A lone tryptophan sits on a β-strand of the target, a MoaD/ThiS family protein from Myxococcia, among valines and a leucine that offer an antibody a nonpolar foothold. The binder was an antibody Fv, numbered here sequentially along each chain. All structures and effects on binding came from computer predictions of the complex, not from measurements.

Target sequence: MAVFVVPPALEAELGQDVVRSDAPDVASLLAEVRLRLSVERQALLERGALLVNGRSIHRLRGLDTPLAPEDQVWLVFPAAGG

Starting antibody: VH: QVQLQESGPGLVKPSETLSLTCTVSGGSISSDYGYWGWIRQPPGKGLEWIGSIYYEGSTYYNPSLKSRVTISVDTSKNQFSLKMNSMTAADTAVYYCARGGTLAAEGDYYGYPYAFDYWGQGTLVTVSS VL: QSALTQPPSVSGAPGQRVAISCTGSSATIGPYNGVHWYQQLPRTAPKLLIYGNNQRPSGVPDRFSGSQSGTSASLVITGLQPEDEADYFCQSNTDWGRTAVFGTGTKVTVL

In silico complex, binder last:
């Protein structure tokens, strides 16, 4: 299963620190996570940057990036300034 | 640019509670997606992470300190604070506040979080009767 | 809590190369757990020197470089200068980024 590493801002609503999934790609994984979030928190899925195994999905296939077992998908938010 | 400054008492009696405040300027805790941390350093020794608070209020603590530590944020004052109960001589240290975040590389969001890119100057806290 | 292991001290003459190791475990250092490095000059706060294994913040000279392999990381200083005499700490994160772990620290002495 691939692993979505839950950002702290989503942990309370998801009830987990990671979400394990058989989703075949990043888009499918995000769709699964989105269904479990309030509308307010769903907006964070669009504002953050997505990494697969430490690489931005913009350097891969974007939302169509395929996921292998044990791939780690991170949603991160840049610090202000700099 | 973001700047951090620690404030609080330099002397605490054994068994009392330490209370420190970090004032953030040049940035806003409520609009910065980073996290805000406390790190300490006993004299002549290494760095120990105490805990961090995310902009939305979630907190994470060093497991060895968790039972006696509380970190909070006051967004109206752009401050975050440390309370540490039951102080002992072993808690004598310089206490730093710091901002952690994900730093960009080559214009992308890059790497694994959470480096501490801005630090306060530190404040010495001595635990003594 | 486990610390990352660093040598207590290393030394070199001006112009030489020194390397500082940072040894962890699969829980603290790995392909998905980046390593950050801090320089602490005497009586000052730590300063971020390297982040994400090998990235230099603006203003850090390129004689400082970092790398990660397996469960270990390394900081290399080439062209060692007297002002590089300081303590150096590595740092990673555990528990999916929620906790921070610092290395034991290394004193660099310039001979």
């Amino acid at each position: 299963m691939a692993v979505f590493v839950v950002p702290p801002a989503l942990e309370a609503e998801l009830g987990q620190d990671v979400v394990r999934s058989d989703a075949p790609d990043v888009a499918s994984l995000l769709a699964e996570v989105r269904l479990r979030l309030s509308v307010e928190r769903q907006a964070l899925l669009e504002r953050g940057a997505l990494l697969v195994n430490g690489r931005s999905i913009h350097r891969l296939r974007g939302l169509d990036t395929p996921l292998a077992p044990e791939d780690q998908v991170w949603l991160v938010f840049p610090a202000a300034g700099g | 640019q973001v700047q951090l400054q620690e404030s609080g008492p330099g002397l605490v009696k054994p068994s009392e509670t330490l209370s420190l405040t970090c004032t953030v300027s040049g940035g806003s805790i409520s609009s910065d997606y980073g996290y805000w941390g406390w790190i300490r350093q006993p004299p002549g020794k290494g760095l120990e992470w105490i805990g961090s608070i995310y902009y939305e209020g979630s907190t994470y603590y060093n497991p060895s300190l968790k039972s006696r530590v509380t970190i909070s944020v006051d967004t109206s004052k752009n401050q975050f604070s440390l309370k540490m109960n039951s102080m002992t001589a072993a808690d004598t240290a310089v206490y730093y506040c710091a901002r952690g975040g994900t730093l960009a590389a080559e214009g992308d969001y890059y790497g694994y979080p959470y480096a501490f890119d801005y630090w306060g100057q530190g404040t010495l806290v001595t635990v003594s009767s | 809590q486990s610390a990352l292991t660093q040598p207590p001290s290393v030394s070199g003459a001006p112009g030489q190369r020194v390397a500082i190791s940072c040894t962890g475990s699969s829980a603290t250092i790995g392909p998905y757990n980046g390593v950050h490095w801090y320089q602490q000059l005497p009586r000052t706060a730590p300063k971020l020197l390297i982040y994400g294994n090998n990235q230099r913040p603006s203003g850090v000279p390129d004689r400082f470089s970092g790398s990660q392999s397996g469960t270990s990381a390394s900081l290399v200083i080439t062209g060692l200068q007297p002002e590089d005499e300081a303590d150096y700490f590595c740092q990673s994160n555990t528990d999916w980024g929620r906790t921070a772990v610092f290395g034991t620290g290394t004193k660099v002495t310039v001979l």

In the starting model, heavy Pro113 rested on that tryptophan, target Trp74, and light Trp96 covered nearby Val5, Val18 and Gln72. The heavy loops also reached the target's short helix at Pro8 and its tail around Phe77 to Ala80. The starting antibody served as the current lead until a mutant outperformed it.

The first mutant changed heavy aspartate 32 to tryptophan, arginine 99 to tyrosine and aspartate 108 to tryptophan. Predicted binding was reduced, and the complex could not be modelled reliably. Asp32 in CDR-H1 and Arg99 in CDR-H3 had hydrogen-bonded to the backbone of target Ala80, while Asp108 had formed a salt bridge with target Arg59. Bulky aromatics were probably poor substitutes for these charged groups.

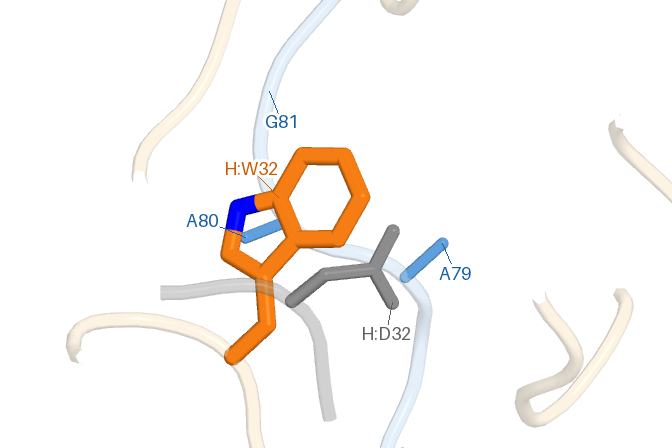
Heavy aspartate 32 to tryptophan near target Ala79, Ala80 and Gly81, with the old side chain gray, the new one orange and the target blue. Each close-up shows one of several predicted models, with close polar atoms joined by dashes; a bond that most other predictions lack is treated as absent in the text.

Changing heavy serine 58 to asparagine and light glycine 97 to alanine was predicted to be neutral. Asn58 in CDR-H2 gained a hydrogen bond to the backbone of target Pro8, and the methyl of Ala97 in CDR-L3 met target Trp74. Heavy Glu56, however, lost touch with target Ala9, perhaps offsetting those gains. Neither substitution was kept.

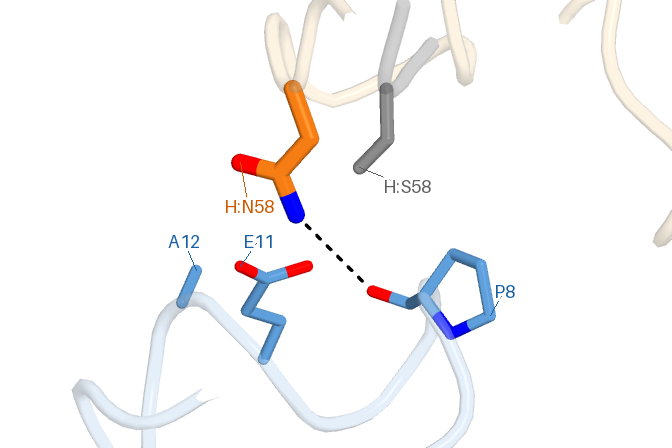
Heavy serine 58 to asparagine beside target Pro8, Glu11 and Ala12.

Heavy tyrosine 33 to histidine, with heavy tyrosine 54 to aspartate, was predicted to weaken binding. No dependable complex emerged. Tyr33 had lain against target Phe77 and hydrogen-bonded to Arg47, and Tyr54 had covered target Pro8. Aromatic faces suit both phenylalanine and proline, so smaller, more polar side chains plausibly gave up useful packing.

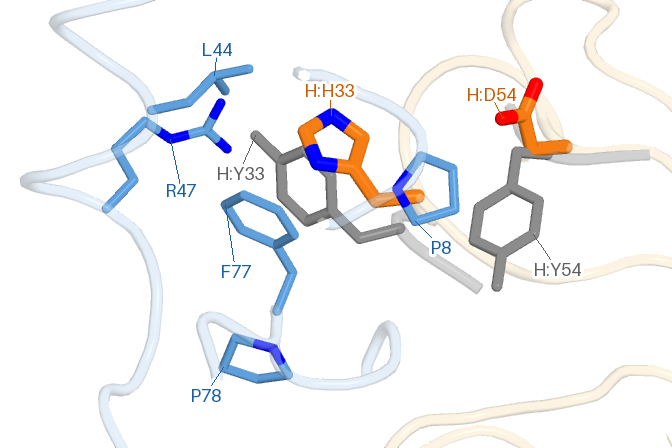
Heavy tyrosine 33 to histidine and tyrosine 54 to aspartate, with target Pro8, Arg47 and Phe77.

The next mutant combined heavy tyrosine 33 to phenylalanine, heavy tyrosine 112 to tryptophan and light tryptophan 96 to tyrosine. Predicted affinity rose sharply. Phe33 gave up the hydrogen bond but nestled against target Leu44, Arg47 and Phe77. In CDR-H3, where Tyr112 had made no consistent contact, Trp112 spread over target Leu51, Gly54, Trp74 and Val76. Light Tyr96 preserved the contacts with Val5, Val18 and Gln72. Broader nonpolar coverage is a likely explanation, although no substitution was tested alone. This mutant became the current lead.

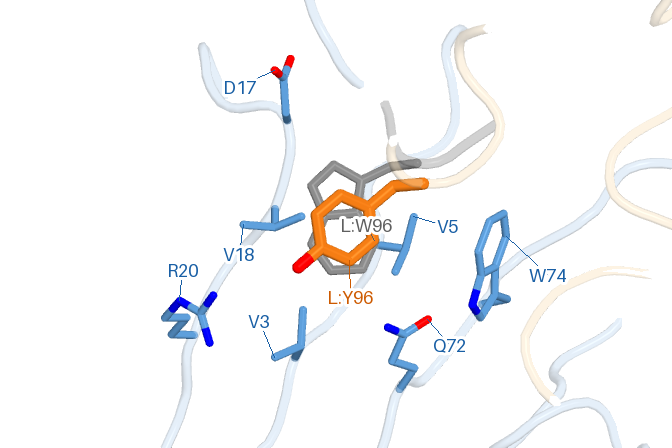
Light tryptophan 96 to tyrosine among target Val5, Val18, Gln72 and Trp74.

Heavy threonine 102 to proline and light tyrosine 32 to phenylalanine together were predicted to be strongly deleterious. The binding mode became uncertain. Thr102 in CDR-H3 had touched target Val76 and made a backbone-to-backbone hydrogen bond with Ala79, while Tyr32 in CDR-L1 had rested on target Asn53 and Gln72. Proline restricts a loop, and phenylalanine has no hydroxyl to offer polar neighbours, so either might have been responsible.

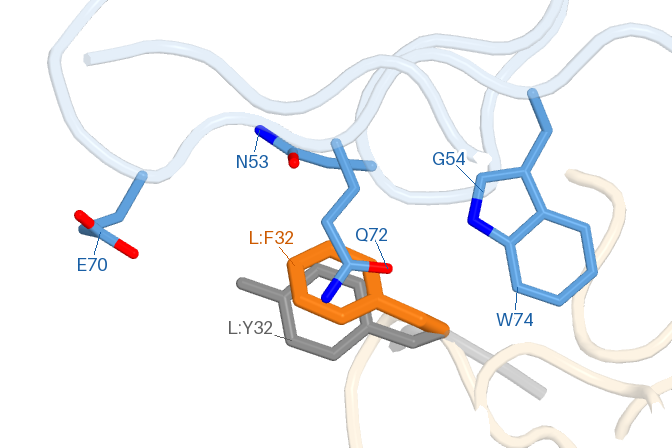
Light tyrosine 32 to phenylalanine near target Asn53, Gln72 and Trp74.

When heavy threonine 102 to proline was paired instead with light arginine 98 to lysine, predicted affinity fell. Pro102 kept both the Val76 contact and the backbone bond, so proline could be accommodated. Arg98 in CDR-L3 had bonded to the backbone of target Val6 and formed a salt bridge with Glu11; Lys98 lost both and paired with Asp17. Heavy Tyr60 also left target Pro8. Lysine's single amino group may have been unable to bridge partners as arginine's guanidinium had.

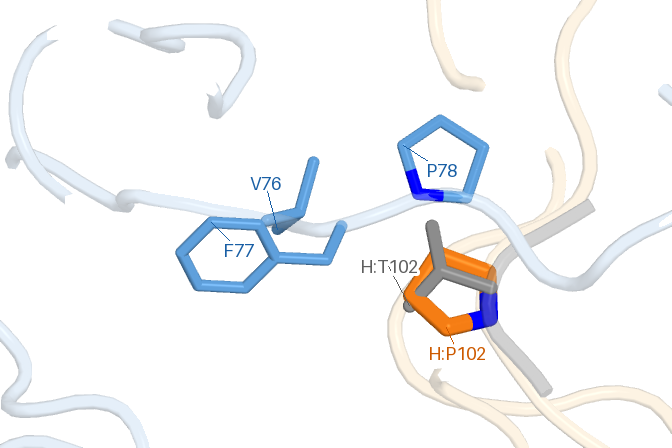
Heavy threonine 102 to proline alongside target Val76, Phe77 and Pro78.

Predicted binding was greatly reduced when heavy glycine 107 went to aspartate, heavy tyrosine 110 to valine and light glycine 97 to aspartate. The antibody could not be placed with confidence. Tyr110 had contacted target Ala49 and Leu51, whereas Gly107 had only grazed Arg59, and Gly97 Trp74. Besides losing a ring, the mutant put charges into flexible loop positions, one beside a nonpolar surface that probably disfavored it.

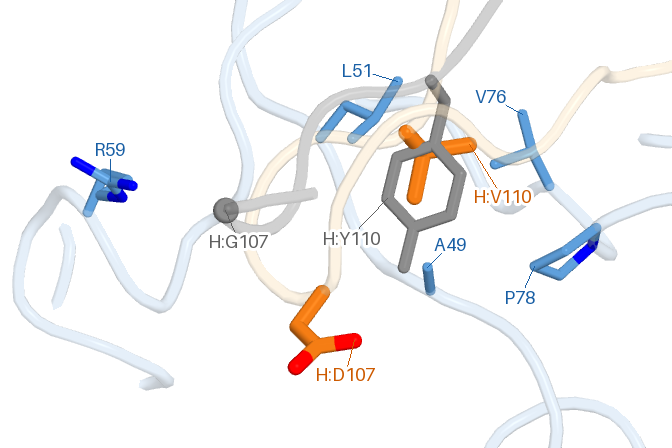
Heavy tyrosine 110 to valine and glycine 107 to aspartate, with target Ala49, Leu51 and Arg59.

Heavy phenylalanine 33 to leucine, with light tyrosine 96 to asparagine, was predicted to diminish binding severely. No reliable model resulted. The substitutions removed rings from opposite sides of the interface, one by target Leu44 and Phe77, the other over Val5 and Val18. Leucine lacks a flat aromatic face, and a small amide seems ill suited to covering valines.

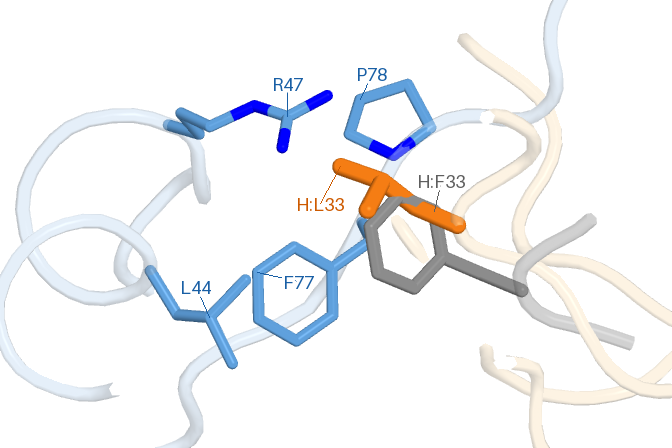
Heavy phenylalanine 33 to leucine near target Leu44, Arg47 and Phe77.

Another mutant changed heavy tyrosine 54 to arginine and heavy aspartate 108 to serine. Predicted affinity fell steeply, leaving the docking unresolved. Tyr54 had covered target Pro8 and Ala9, and Asp108 had touched target Arg59. Both mutants that placed a charge at position 54 fared poorly, consistent with a preference for a neutral ring, though each carried another change.

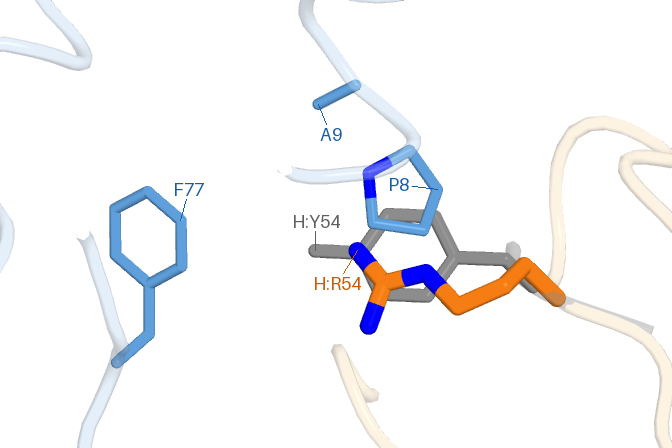
Heavy tyrosine 54 to arginine by target Pro8, Ala9 and Phe77.

Reverting heavy tryptophan 112 to tyrosine while changing light tyrosine 96 to phenylalanine was predicted to weaken binding greatly. Again, no trustworthy complex formed. Tyrosine had not engaged the target from position 112 in the starting design and probably could not match the indole's reach across Leu51, Trp74 and Val76. Phe96 also lacked a hydroxyl that may have suited the neighbouring target Gln72.

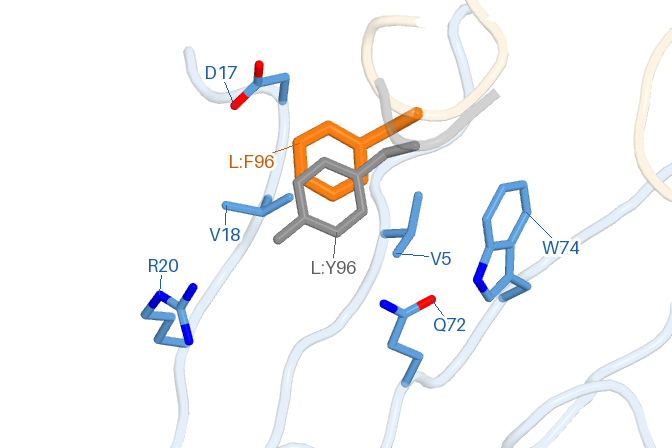
Light tyrosine 96 to phenylalanine among target Val5, Val18 and Gln72.

With heavy glutamate 56 to glutamine and light tyrosine 32 to asparagine, predicted binding was improved. Asn32 stayed against target Asn53 and Gln72 and added a hydrogen bond to Asn53, as expected of an amide among amides. Gln56 in CDR-H2 left target Ala9 and merely brushed Arg41, while heavy Pro113 gained contact with target Val76. The new bond is a plausible contributor, but the pair shared the credit and entered the current lead together.

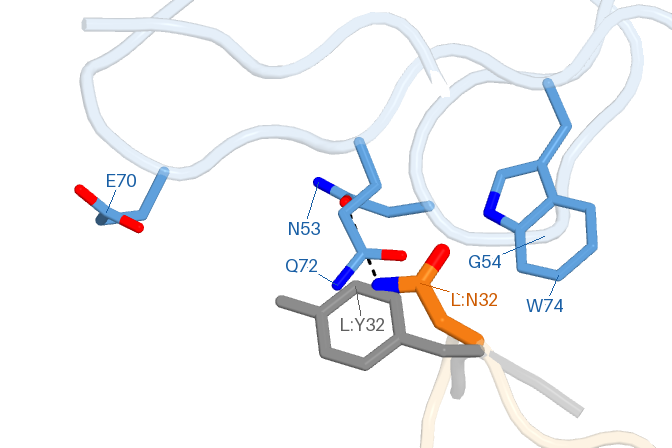
Light tyrosine 32 to asparagine facing target Asn53, Gly54 and Gln72.

Heavy tryptophan 112 to asparagine, heavy proline 113 to tryptophan and light asparagine 32 to tryptophan were jointly predicted to be deleterious. Trp112 had covered target Gly54 and Trp74, and Pro113 had met Trp74 and Val76; neither replacement held a lasting contact. Light Trp32 remained against Asn53 and Gln72 without the hydrogen bond. Heavy Asp32 gained a bond to the Ala80 backbone and heavy Tyr35 reached Pro8, but these apparently did not compensate.

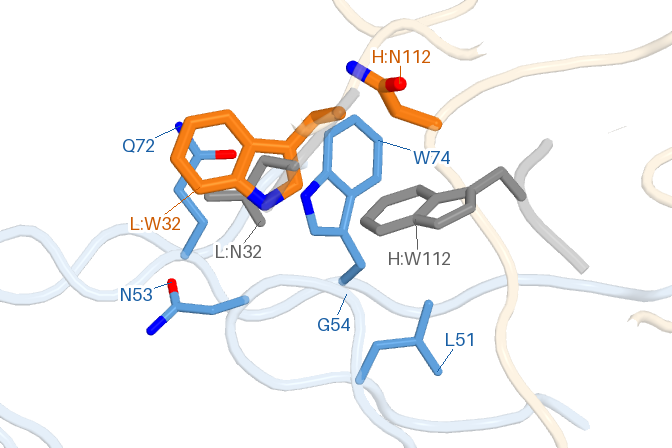
Light asparagine 32 to tryptophan and heavy tryptophan 112 to asparagine, with target Leu51, Asn53, Gln72 and Trp74.

Light asparagine 32 to leucine, with light tyrosine 96 to phenylalanine, was predicted to diminish binding markedly. The model gave no firm placement. Leucine resembles asparagine in size but cannot hydrogen-bond to target Asn53 through its side chain. Both substitutions stripped polar groups from around target Gln72, suggesting that this edge needed more than nonpolar contact.

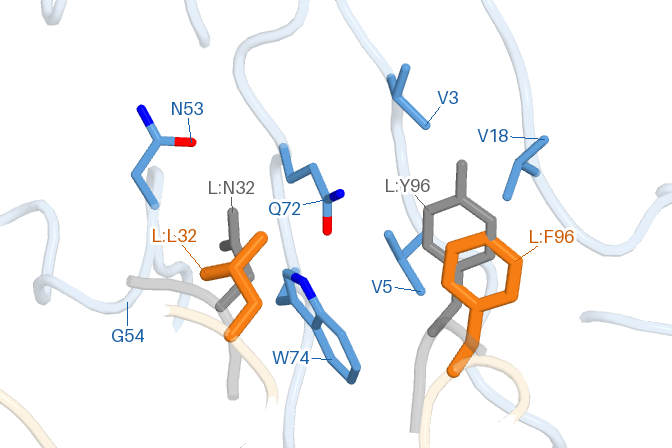
Light tyrosine 96 to phenylalanine and asparagine 32 to leucine near target Val5, Val18, Asn53 and Gln72.

Predicted affinity fell sharply for heavy phenylalanine 33 to tyrosine combined with light asparagine 32 to serine. Tyr33 retained target Phe77 but lost Leu44 and Arg47. The shorter Ser32 hydrogen-bonded to target Gln72 and no longer engaged Asn53, so a polar group at this position did not ensure the same interactions.

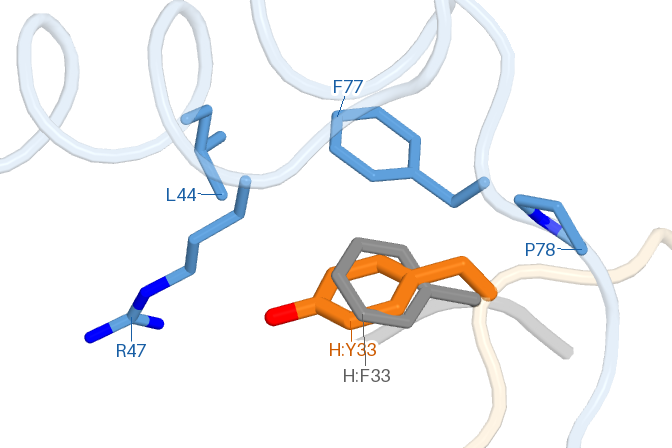
Heavy phenylalanine 33 to tyrosine beside target Leu44, Arg47 and Phe77.

Restoring two starting residues, heavy phenylalanine 33 to tyrosine and light asparagine 32 to tyrosine, was also predicted to weaken binding substantially. Tyr33 regained its hydrogen bond to target Arg47 but lost Leu44, and light Tyr32 lay against Asn53 and Gln72 without bonding to Asn53. Since an earlier lead had tolerated light Tyr32, the result hinted that the hydroxyl at heavy position 33 was costly despite its bond.

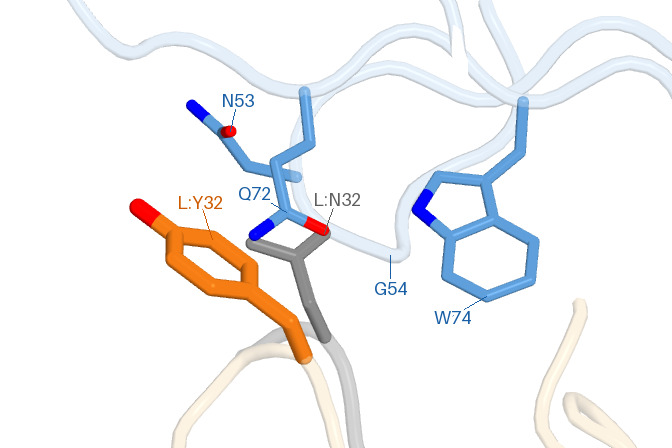
Light asparagine 32 to tyrosine near target Asn53, Gln72 and Trp74.

For heavy aspartate 108 to serine with light proline 31 to threonine, predicted binding was reduced. Asp108 had by then only skimmed target Ser56 and His58, and Ser108 made no regular contact. Thr31 in CDR-L1 still touched target Asn53, but its neighbour Asn32 lost the hydrogen bond to that residue. The rigid proline may have held the loop in position for bonding.

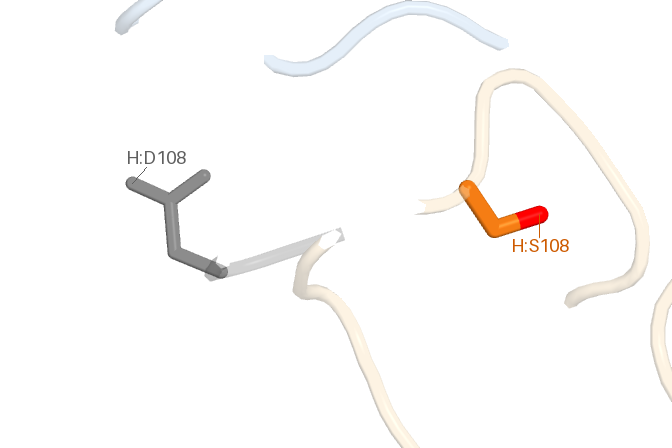
Heavy aspartate 108 to serine, with the old binder superimposed on the new pose and no target residue near enough to draw.

Heavy glycine 100 to glutamate and heavy tyrosine 110 to serine, both in CDR-H3, were predicted to boost binding. Position 100 made no steady contact before or after, and Ser110 abandoned target Ala49 and Pro78 to lie just within reach of Gly54. Elsewhere in the heavy chain, Tyr35 gained target Pro8, Tyr114 gained Trp74, and Phe33 moved from Leu44, Arg47 and Phe77 to Ala79. The substituted residues' own contacts did not explain the gain, which may have reflected a resettling of the loops. Both substitutions were kept.

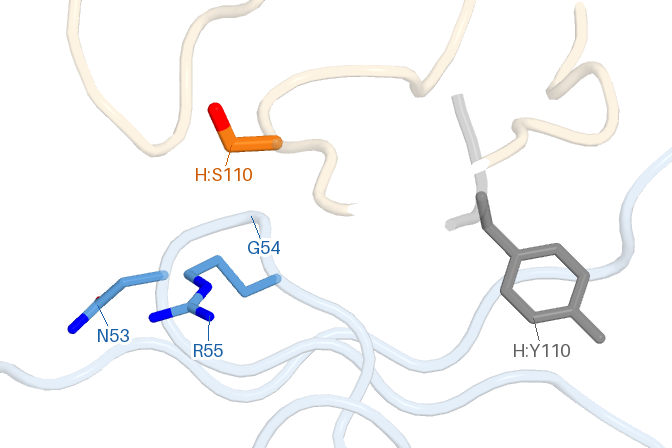
Heavy tyrosine 110 to serine near target Asn53, Gly54 and Arg55, with the old binder superimposed on the new pose.

That mutant was the best overall, with a confidently modelled interface and predicted binding far stronger than at the start. It carried heavy Phe33, Gln56, Glu100, Ser110 and Trp112, and light Asn32 and Tyr96.

Final antibody: VH: QVQLQESGPGLVKPSETLSLTCTVSGGSISSDFGYWGWIRQPPGKGLEWIGSIYYQGSTYYNPSLKSRVTISVDTSKNQFSLKMNSMTAADTAVYYCAREGTLAAEGDYSGWPYAFDYWGQGTLVTVSS VL: QSALTQPPSVSGAPGQRVAISCTGSSATIGPNNGVHWYQQLPRTAPKLLIYGNNQRPSGVPDRFSGSQSGTSASLVITGLQPEDEADYFCQSNTDYGRTAVFGTGTKVTVL

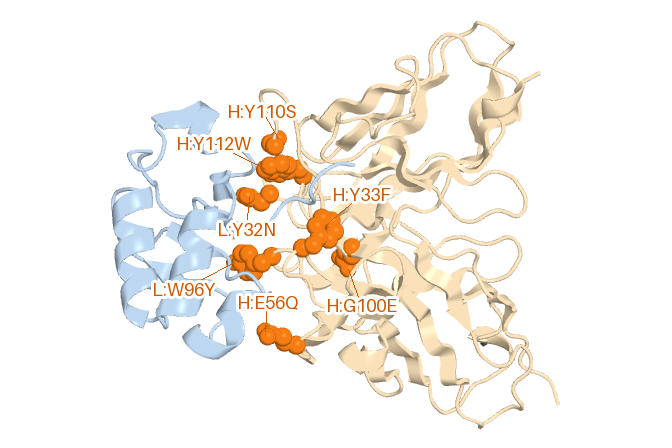
The final complex, with the target pale blue, the antibody pale orange and side chains that differ from the start as orange spheres.

Taken together, the predictions favored rings over the target's nonpolar strands: heavy Trp112, Pro113 and Tyr114 across Leu51, Trp74 and Val76, and light Tyr96 over Val5, Val18 and Gln72. At the polar edge by Asn53, they favored a small amide at light position 32 with proline before it. The target's short helix suited heavy Tyr35 and Tyr54 against Pro8, with the hydroxyls of heavy Ser58 and Tyr60 bonding to Glu11. Its tail suited phenylalanine at heavy position 33 and a backbone bond from heavy Thr102 to Ala79. Arginine appeared preferable to lysine at light position 98, near the target's acidic residues.

The predictions argued against charges facing Pro8 or Trp74, smaller side chains at heavy position 112, and removing polar groups around Gln72. Extra bulk or an extra hydrogen bond did not by itself raise predicted affinity. Because every mutant combined substitutions, these preferences for individual positions remain inferences.